Shaping a minibinder against a Turicibacter sanguinis metallo-endopeptidase

The target, an ImmA/IrrE family metallo-endopeptidase, is represented by this sequence: MREYVNKVVKKYKTSDPFELADILNINVVFFPLGDCNGYSTTISREKYICINSTLPKHQIQLTLAHEIGHILLHKHFNTPYIKAHTKLLINKLEIEANTFAIHLLITDEELKEYSGYTLHQLAMIFGYPEEFIELRLK

The starting minibinder has 86 residues: QETEEEEEERRAREIEYEIAIAKQLIKMLIENIKDVLRSSSDDEEDREVRRRLLRAFTRAVISLRKFLVEVESDPEVRELLRKYRQ

Here is the predicted structure of the unmutated complex.
């Protein structure tokens, strides 16, 4: 995953998920979604990511990067295909999207600046849950 | 195996669902535009971000409205939806 994300960042010359969405022609929409962080849909072959407008900024960025991850990595696993498959496959795809998102949002260069910091300290500094920081360090 | 009638009905329902979602997305995007226009900033960087967001939201509204116009003006689609409309 790290190598793939590095190629994406180099190709599009950005690690900002909003800039990446714009370059990829992905429409971003904000709306109160209750307990849902976000979702994606396709209308007339155009892609839309709806993000819960009640989320804090770091969670908005994480959710957007996660949905972009699905669009880039899971092209051949469209919505009807995913519905027809087991929970185990769905969990794998979610882990891959999360892994993509955290590698996009925390670059190798940024991570090197905090050598010697604990997992808890990194989570506080970057503003992501420890589970996502753990996923980034694997 | 699905019949031609069953396939036609499924396609009609999918189009009706897309129309409903497109209308809902337009409503959401208009609220997003209003929210950006209500916010103010003296920082040029923030104003540039705001201009970029407004352009992106507006393009999405135009794309969704174009889809709705094309669907509503297509005689084959209109007949298909009329046949299976509740």
């Amino acid at each position: 995953m790290r190598e793939y994300v590095n190629k994406v960042v180099k190709k599009y010359k950005t690690s900002d998920p909003f800039e990446l969405a714009d370059i990829l022609n992905i429409n971003v929409v904000f709306f109160p979604l209750g307990d849902c962080n976000g979702y994606s849909t396709t209308i007339s072959r155009e892609k839309y990511i709806c993000i819960n407008s009640t989320l804090p900024k770091h969670q908005i960025q994480l959710t957007l990067a996660h949905e972009i991850g699905h669009i880039l990595l899971h092209k051949h696993f469209n919505t009807p295909y995913i519905k027809a498959h087991t929970k185990l496959l769905i969990n794998k795809l979610e882990i891959e999207a999360n892994t993509f998102a955290i590698h996009l949002l925390i670059t190798d260069e940024e991570l090197k600046e905090y050598s010697g910091y604990t997992l808890h300290q990194l989570a506080m500094i970057f503003g992501y849950p420890e589970e996502f920081i753990e996923l980034r360090l694997k | 195996q699905e019949t031609e009638e069953e396939e036609e009905e499924r396609r009609a329902r999918e189009i009706e669902y897309e129309i409903a979602i497109a209308k809902q997305l337009i409503k959401m995007l208009i609220e997003n535009i209003k929210d950006v226009l209500r916010s103010s900033s003296d920082d040029e960087e923030d104003r540039e971000v705001r201009r970029r967001l407004l352009r992106a939201f507006t393009r999405a509204v135009i794309s969704l409205r174009k889809f709705l116009v094309e669907v509503e003006s297509d005689p084959e689609v209109r007949e298909l939806l009329r046949k299976y409309r509740q």

The site centres on target strands that present the hydrophobic side chains of V29, F30, F31, I43 and Y48, along with polar N27 and E46. A target helix adds F18 and the acidic E19 and D22. The binder meets this surface with two helices, initially using E18, I21, L25, M28, L29 and N32 on the first and F57, A60, L64 and F67 on the second.

All structures and effects on binding described here are computed, not measured. Each candidate is made from, and compared with, the best design so far, called the reference.

The first candidate carries N32->R and shows greatly reduced predicted binding. Binder N32 lies against target F30 and hydrogen-bonds to its backbone, whereas the arginine variant cannot be placed reliably. A short amide probably suits this backbone contact better than a long, charged side chain.

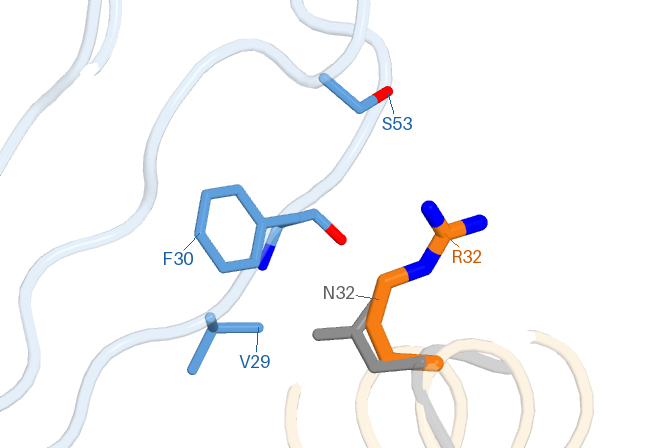
N32->R is overlaid on the reference pose, with the old side chain in gray, the new one in orange, and target V29, F30 and S53 in blue. Here and below, any dashes link polar atoms that lie close in one sampled model; the text follows the consensus of the predictions, so the two can differ.

With L25->G and F67->L, predicted affinity is much worse. In the reference, binder L25 covers target V29 and Y48, and binder F67 covers target I43 and S44. The candidate has no dependable pose. Both changes remove hydrophobic surface, and glycine can destabilize a helix, but their effects cannot be separated.

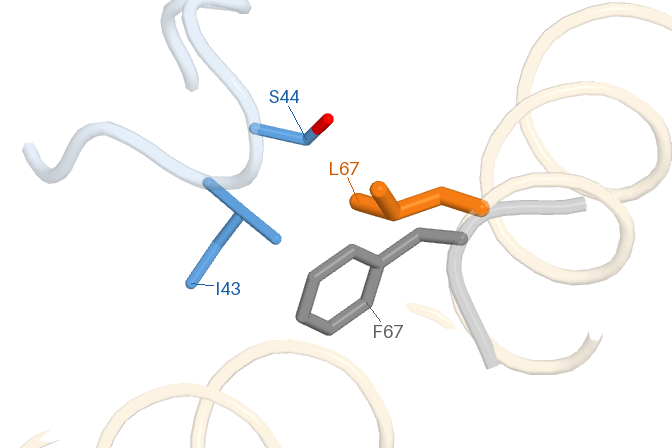
F67->L is overlaid on the reference pose beside target I43 and S44.

Modelled binding with A22->Q worsens sharply. Binder A22, on the first helix, only grazes target I43, yet glutamine leaves the binder without a convincing placement. So light a contact does not explain the loss, although there may be little room for a larger residue.

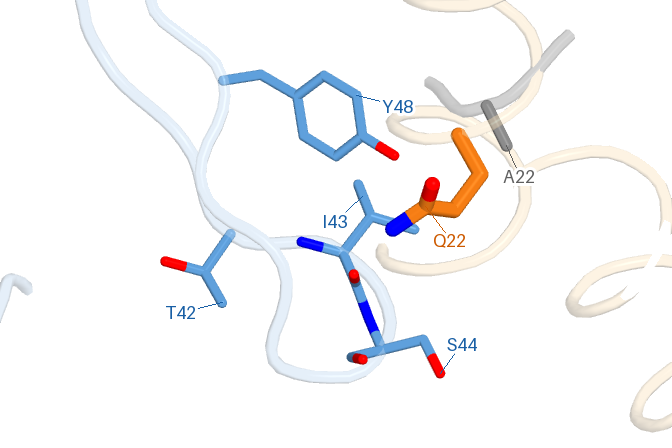
A22->Q is shown in the reference pose with target T42, I43, S44 and Y48.

Changing the binder by L29->F and A60->L brings a large predicted impairment. Binder L29 rests on target V29 and binder A60 on target N27; with both enlarged, no reliable complex emerges. Crowding at either position is plausible.

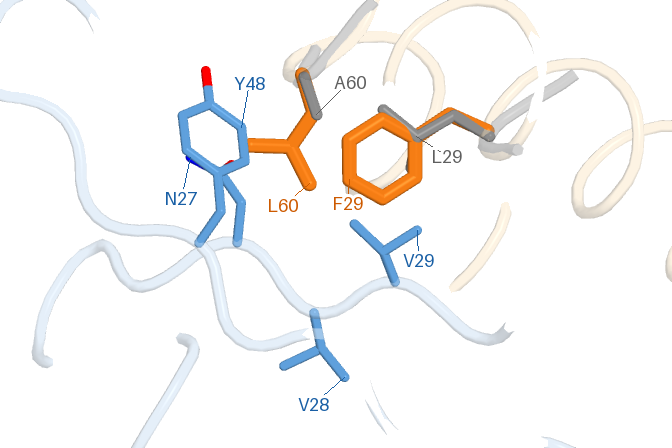
A60->L and L29->F are overlaid on the reference pose near target N27, V28, V29 and Y48.

The computed effect of F57->M is a large decrease in binding. Binder F57 lies against target F30, and with methionine the pose becomes uncertain. A flexible chain may be a poor substitute for a flat ring against this aromatic partner.

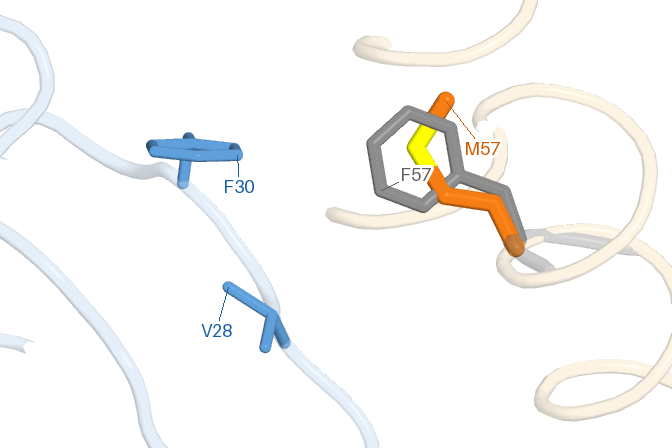
F57->M is shown in the reference pose with target V28 and F30.

For M28->H, binding is expected to rise greatly. Methionine touches target V29 and F31, while histidine keeps only F31. Elsewhere, binder L25 gains target F31, binder L53 meets target F18, and binder S63 hydrogen-bonds to target E46. The compact ring may let both helices settle more favorably. This candidate becomes the reference, and H28 is carried forward.

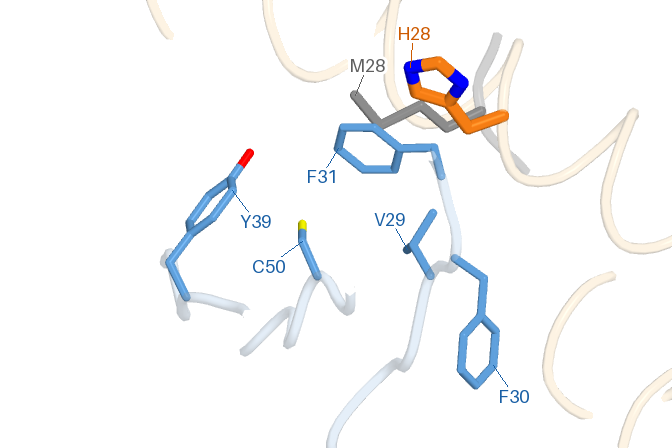
M28->H is shown with target V29, F30, F31, Y39 and C50.

The candidate with L29->V and F57->W shows reduced predicted binding. Valine still touches target V29, and tryptophan keeps target F30 while adding a hydrogen bond to the backbone of target V28. However, binder L25 loses target F31 and binder A60 loses target N27. The new bond apparently does not repay the packing lost elsewhere.

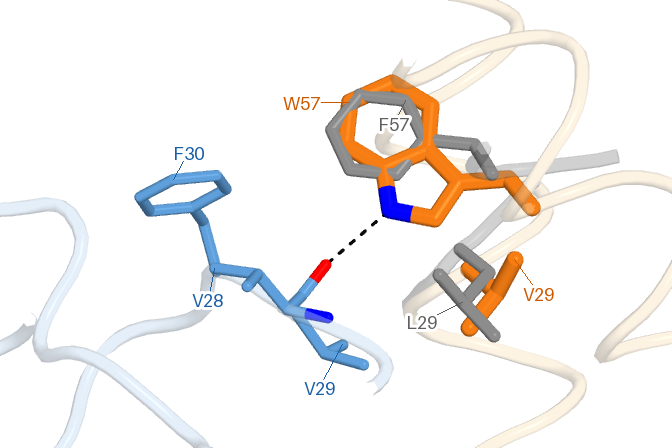
F57->W and L29->V are shown with target V28, V29 and F30.

With L25->Q, predicted affinity is far worse. Binder L25 now sits among target V29, F31 and Y48, and the glutamine variant has no trustworthy pose. Burying a polar amide in this hydrophobic patch is probably costly.

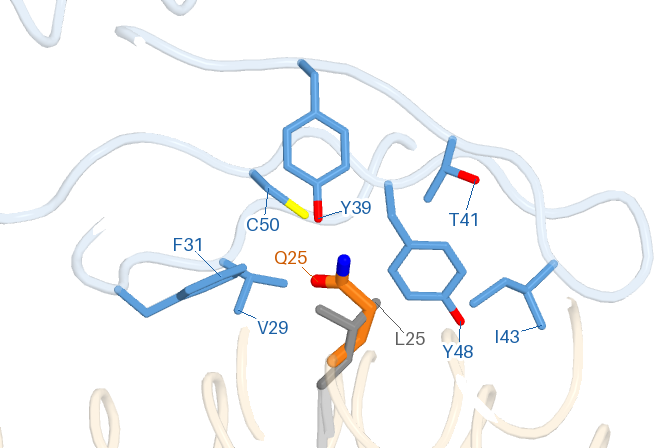
L25->Q is overlaid on the reference pose among target V29, F31, Y39, T41, I43, Y48 and C50.

Modelled binding with F67->M worsens greatly. Phenylalanine presses against target I43 and S44, which methionine merely brushes, and binder L25 also loses target F31. This single change suggests that the ring helps seat the whole binder.

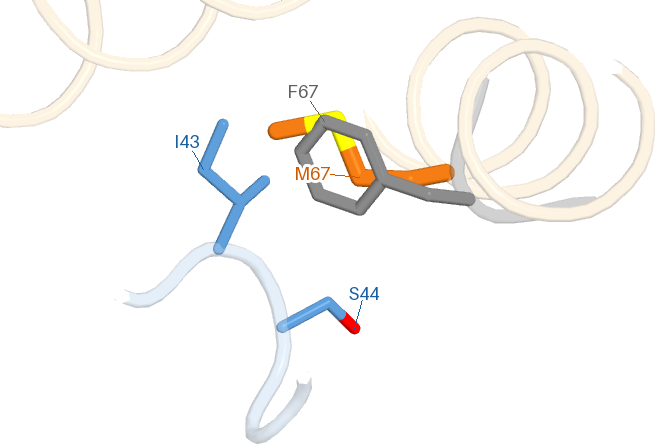
F67->M is shown beside target I43 and S44.

Changing the binder by R52->E and F57->W has about no net effect on predicted binding. Binder R52, on the second helix, forms a salt bridge with target E19, whereas glutamate finds no lasting partner. Residue 57 leaves target F30 and skims target C36 and Y39. Because the binder adopts another pose, the tie does not show that the old contacts are dispensable. The reference is retained.

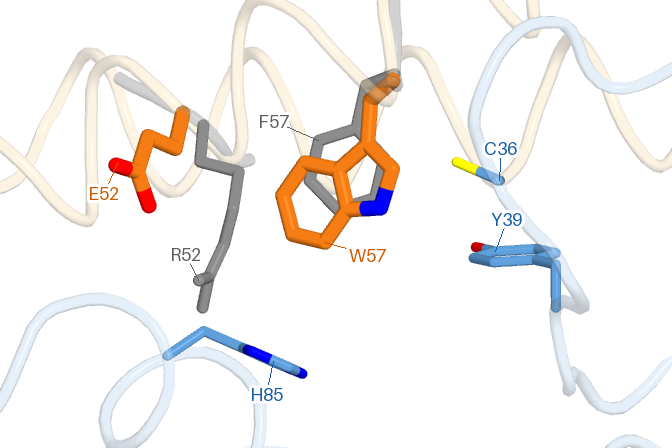
F57->W and R52->E are shown with target C36, Y39 and H85, with the reference binder overlaid on the candidate's pose.

The computed effect of L64->V is a large decrease in binding. Leucine reaches target I43 and Y48; with valine the binder sits differently, and the residue only grazes target F31, P32 and L33. Shorter and less suited to a helix, valine may fail to anchor the original arrangement.

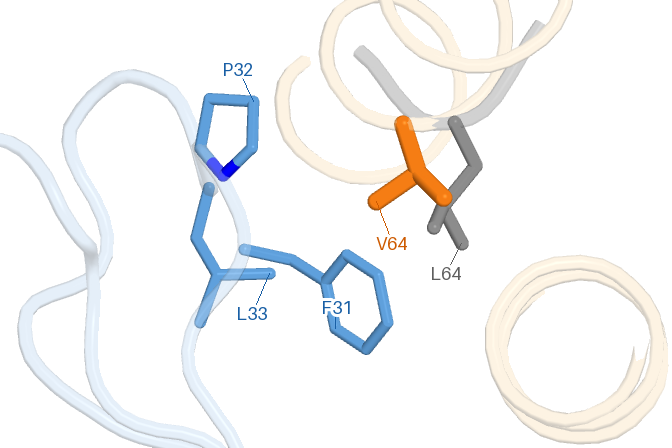
L64->V is shown with target F31, P32 and L33, with the reference binder overlaid on the candidate's pose.

For A22->K with F67->Q, binding is expected to fall steeply. The changes replace a small residue beside target I43 and the ring covering target I43 and S44, and no reliable placement is found. Either could be responsible, since each position has already fared badly when changed alone.

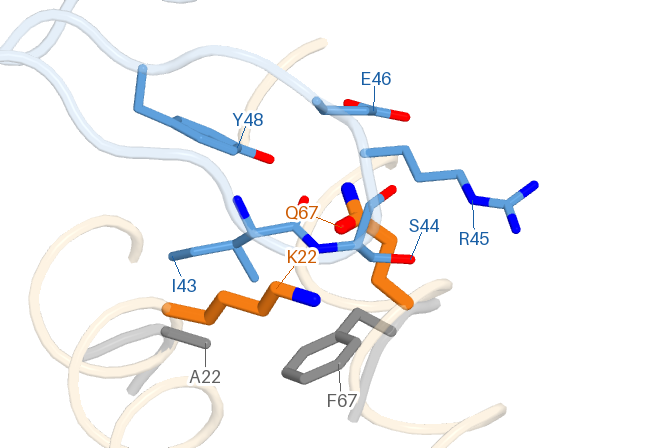
F67->Q and A22->K are overlaid on the reference pose near target I43, S44, R45, E46 and Y48.

The candidate with E18->I and S63->K shows reduced predicted binding. Binder E18 only brushes target T42, I43 and S44 in the reference, while isoleucine packs against I43. Lysine lies along target E46, replacing serine's hydrogen bond with a salt bridge, and binder H28 gains target V29. Yet binder I21, L25 and R52 lose target I43, F31 and E19, respectively. These losses seem to outweigh the attractive local chemistry.

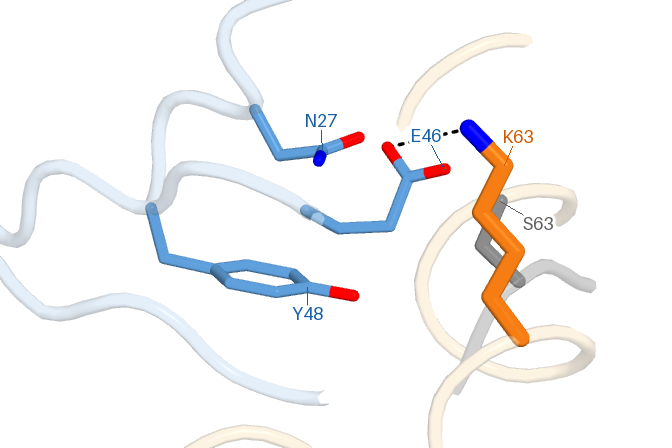
S63->K is shown with target N27, E46 and Y48.

With E18->Y and H28->W, predicted affinity is much worse. The binder shifts to another pose: residue 18 moves from the vicinity of target I43 to F31, and residue 28 leaves target F31 for Y39 and T41, hydrogen-bonding to the latter. One or both bulky rings may be hard to accommodate in the original arrangement.

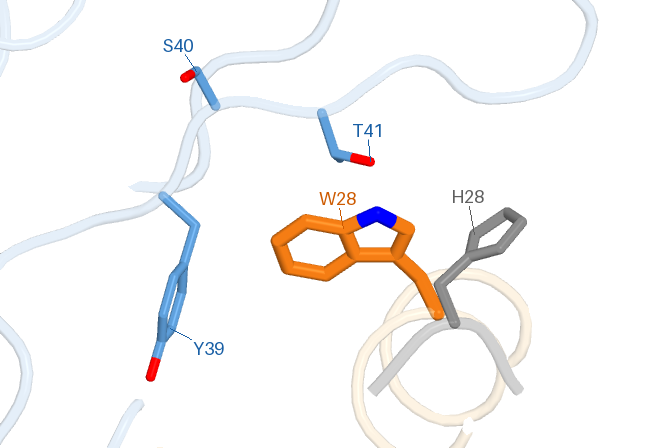
H28->W is shown with target Y39, S40 and T41, with the reference binder overlaid on the candidate's pose.

Modelled binding with L25->V and L53->R worsens sharply. Valine keeps target Y48 but gives up V29 and F31. On the second helix, leucine's packing against target F18 gives way to arginine's faint contact with F18 and F30, and binder R52 loses its salt bridge to target E19. Both changes thin the hydrophobic contact, so both may contribute.

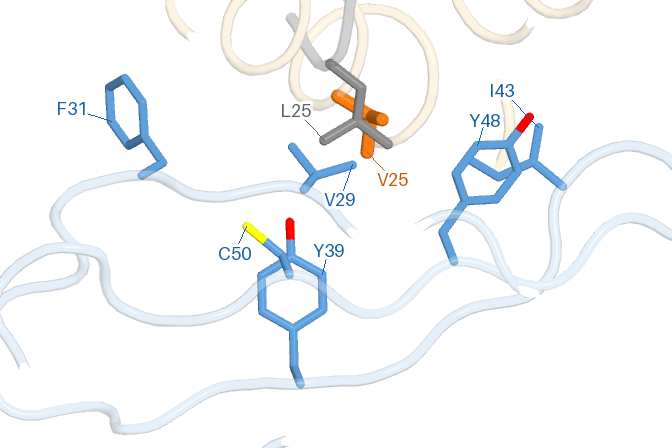
L25->V is shown among target V29, F31, Y39, I43, Y48 and C50.

Changing the binder by I21->Q and A60->S brings a predicted enhancement. Glutamine rests on target I43 as isoleucine does, and serine keeps alanine's contact with target N27 while adding a hydrogen bond to it. Binder L25 gains target C50, although binder S63 loses its bond to target E46. A small hydroxyl plausibly suits the N27 amide, but neither change is tested alone. Both are carried forward.

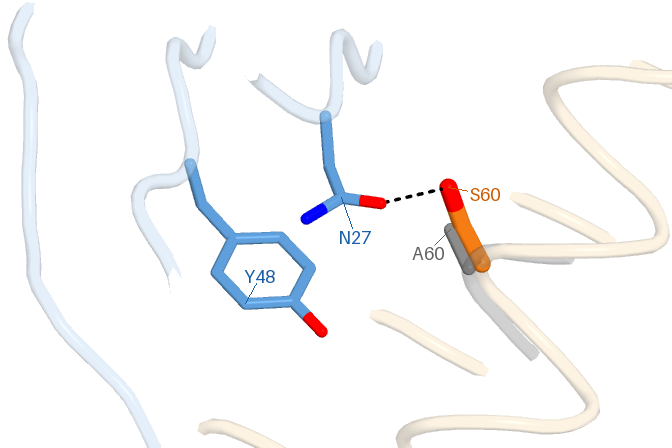
A60->S is shown with target N27 and Y48.

The best design overall combines I21->Q, M28->H and A60->S. Its interface is modelled with confidence, and it is predicted to bind far better than the start.

Its sequence is: QETEEEEEERRAREIEYEIAQAKQLIKHLIENIKDVLRSSSDDEEDREVRRRLLRAFTRSVISLRKFLVEVESDPEVRELLRKYRQ

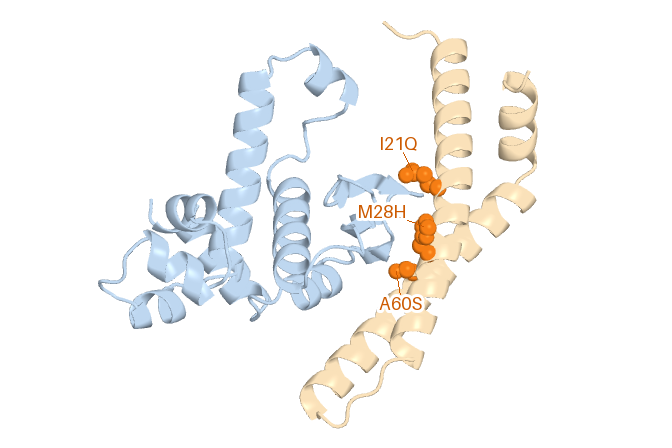
The whole final complex is shown with the target in pale blue, the binder in pale orange and the changed side chains as orange spheres.

For this target, the predictions favor a hydrophobic core on the binder: L25 against target V29, F31, Y48 and C50, L64 against target I43 and Y48, and phenylalanines at 57 and 67 against target F30 and I43, respectively. Binder L29 and L53 extend this core to target V29 and F18, though neither is tested alone.

Around the core, they favor histidine at binder position 28 beside target F31, asparagine at 32 for the backbone of target F30, alanine at 22, and glutamine at 21 together with serine at 60. In the final model, binder R52 forms salt bridges with target D16 and E19, and binder R59 with target D22, suggesting that positive charge suits this acidic edge.

The predictions argue against shortening the core leucines or making them polar, exchanging the phenylalanines for methionine, and placing long side chains at 22 or 32. They also caution against gaining a hydrogen bond or salt bridge at the expense of packing elsewhere, especially that between binder L25 and target F31.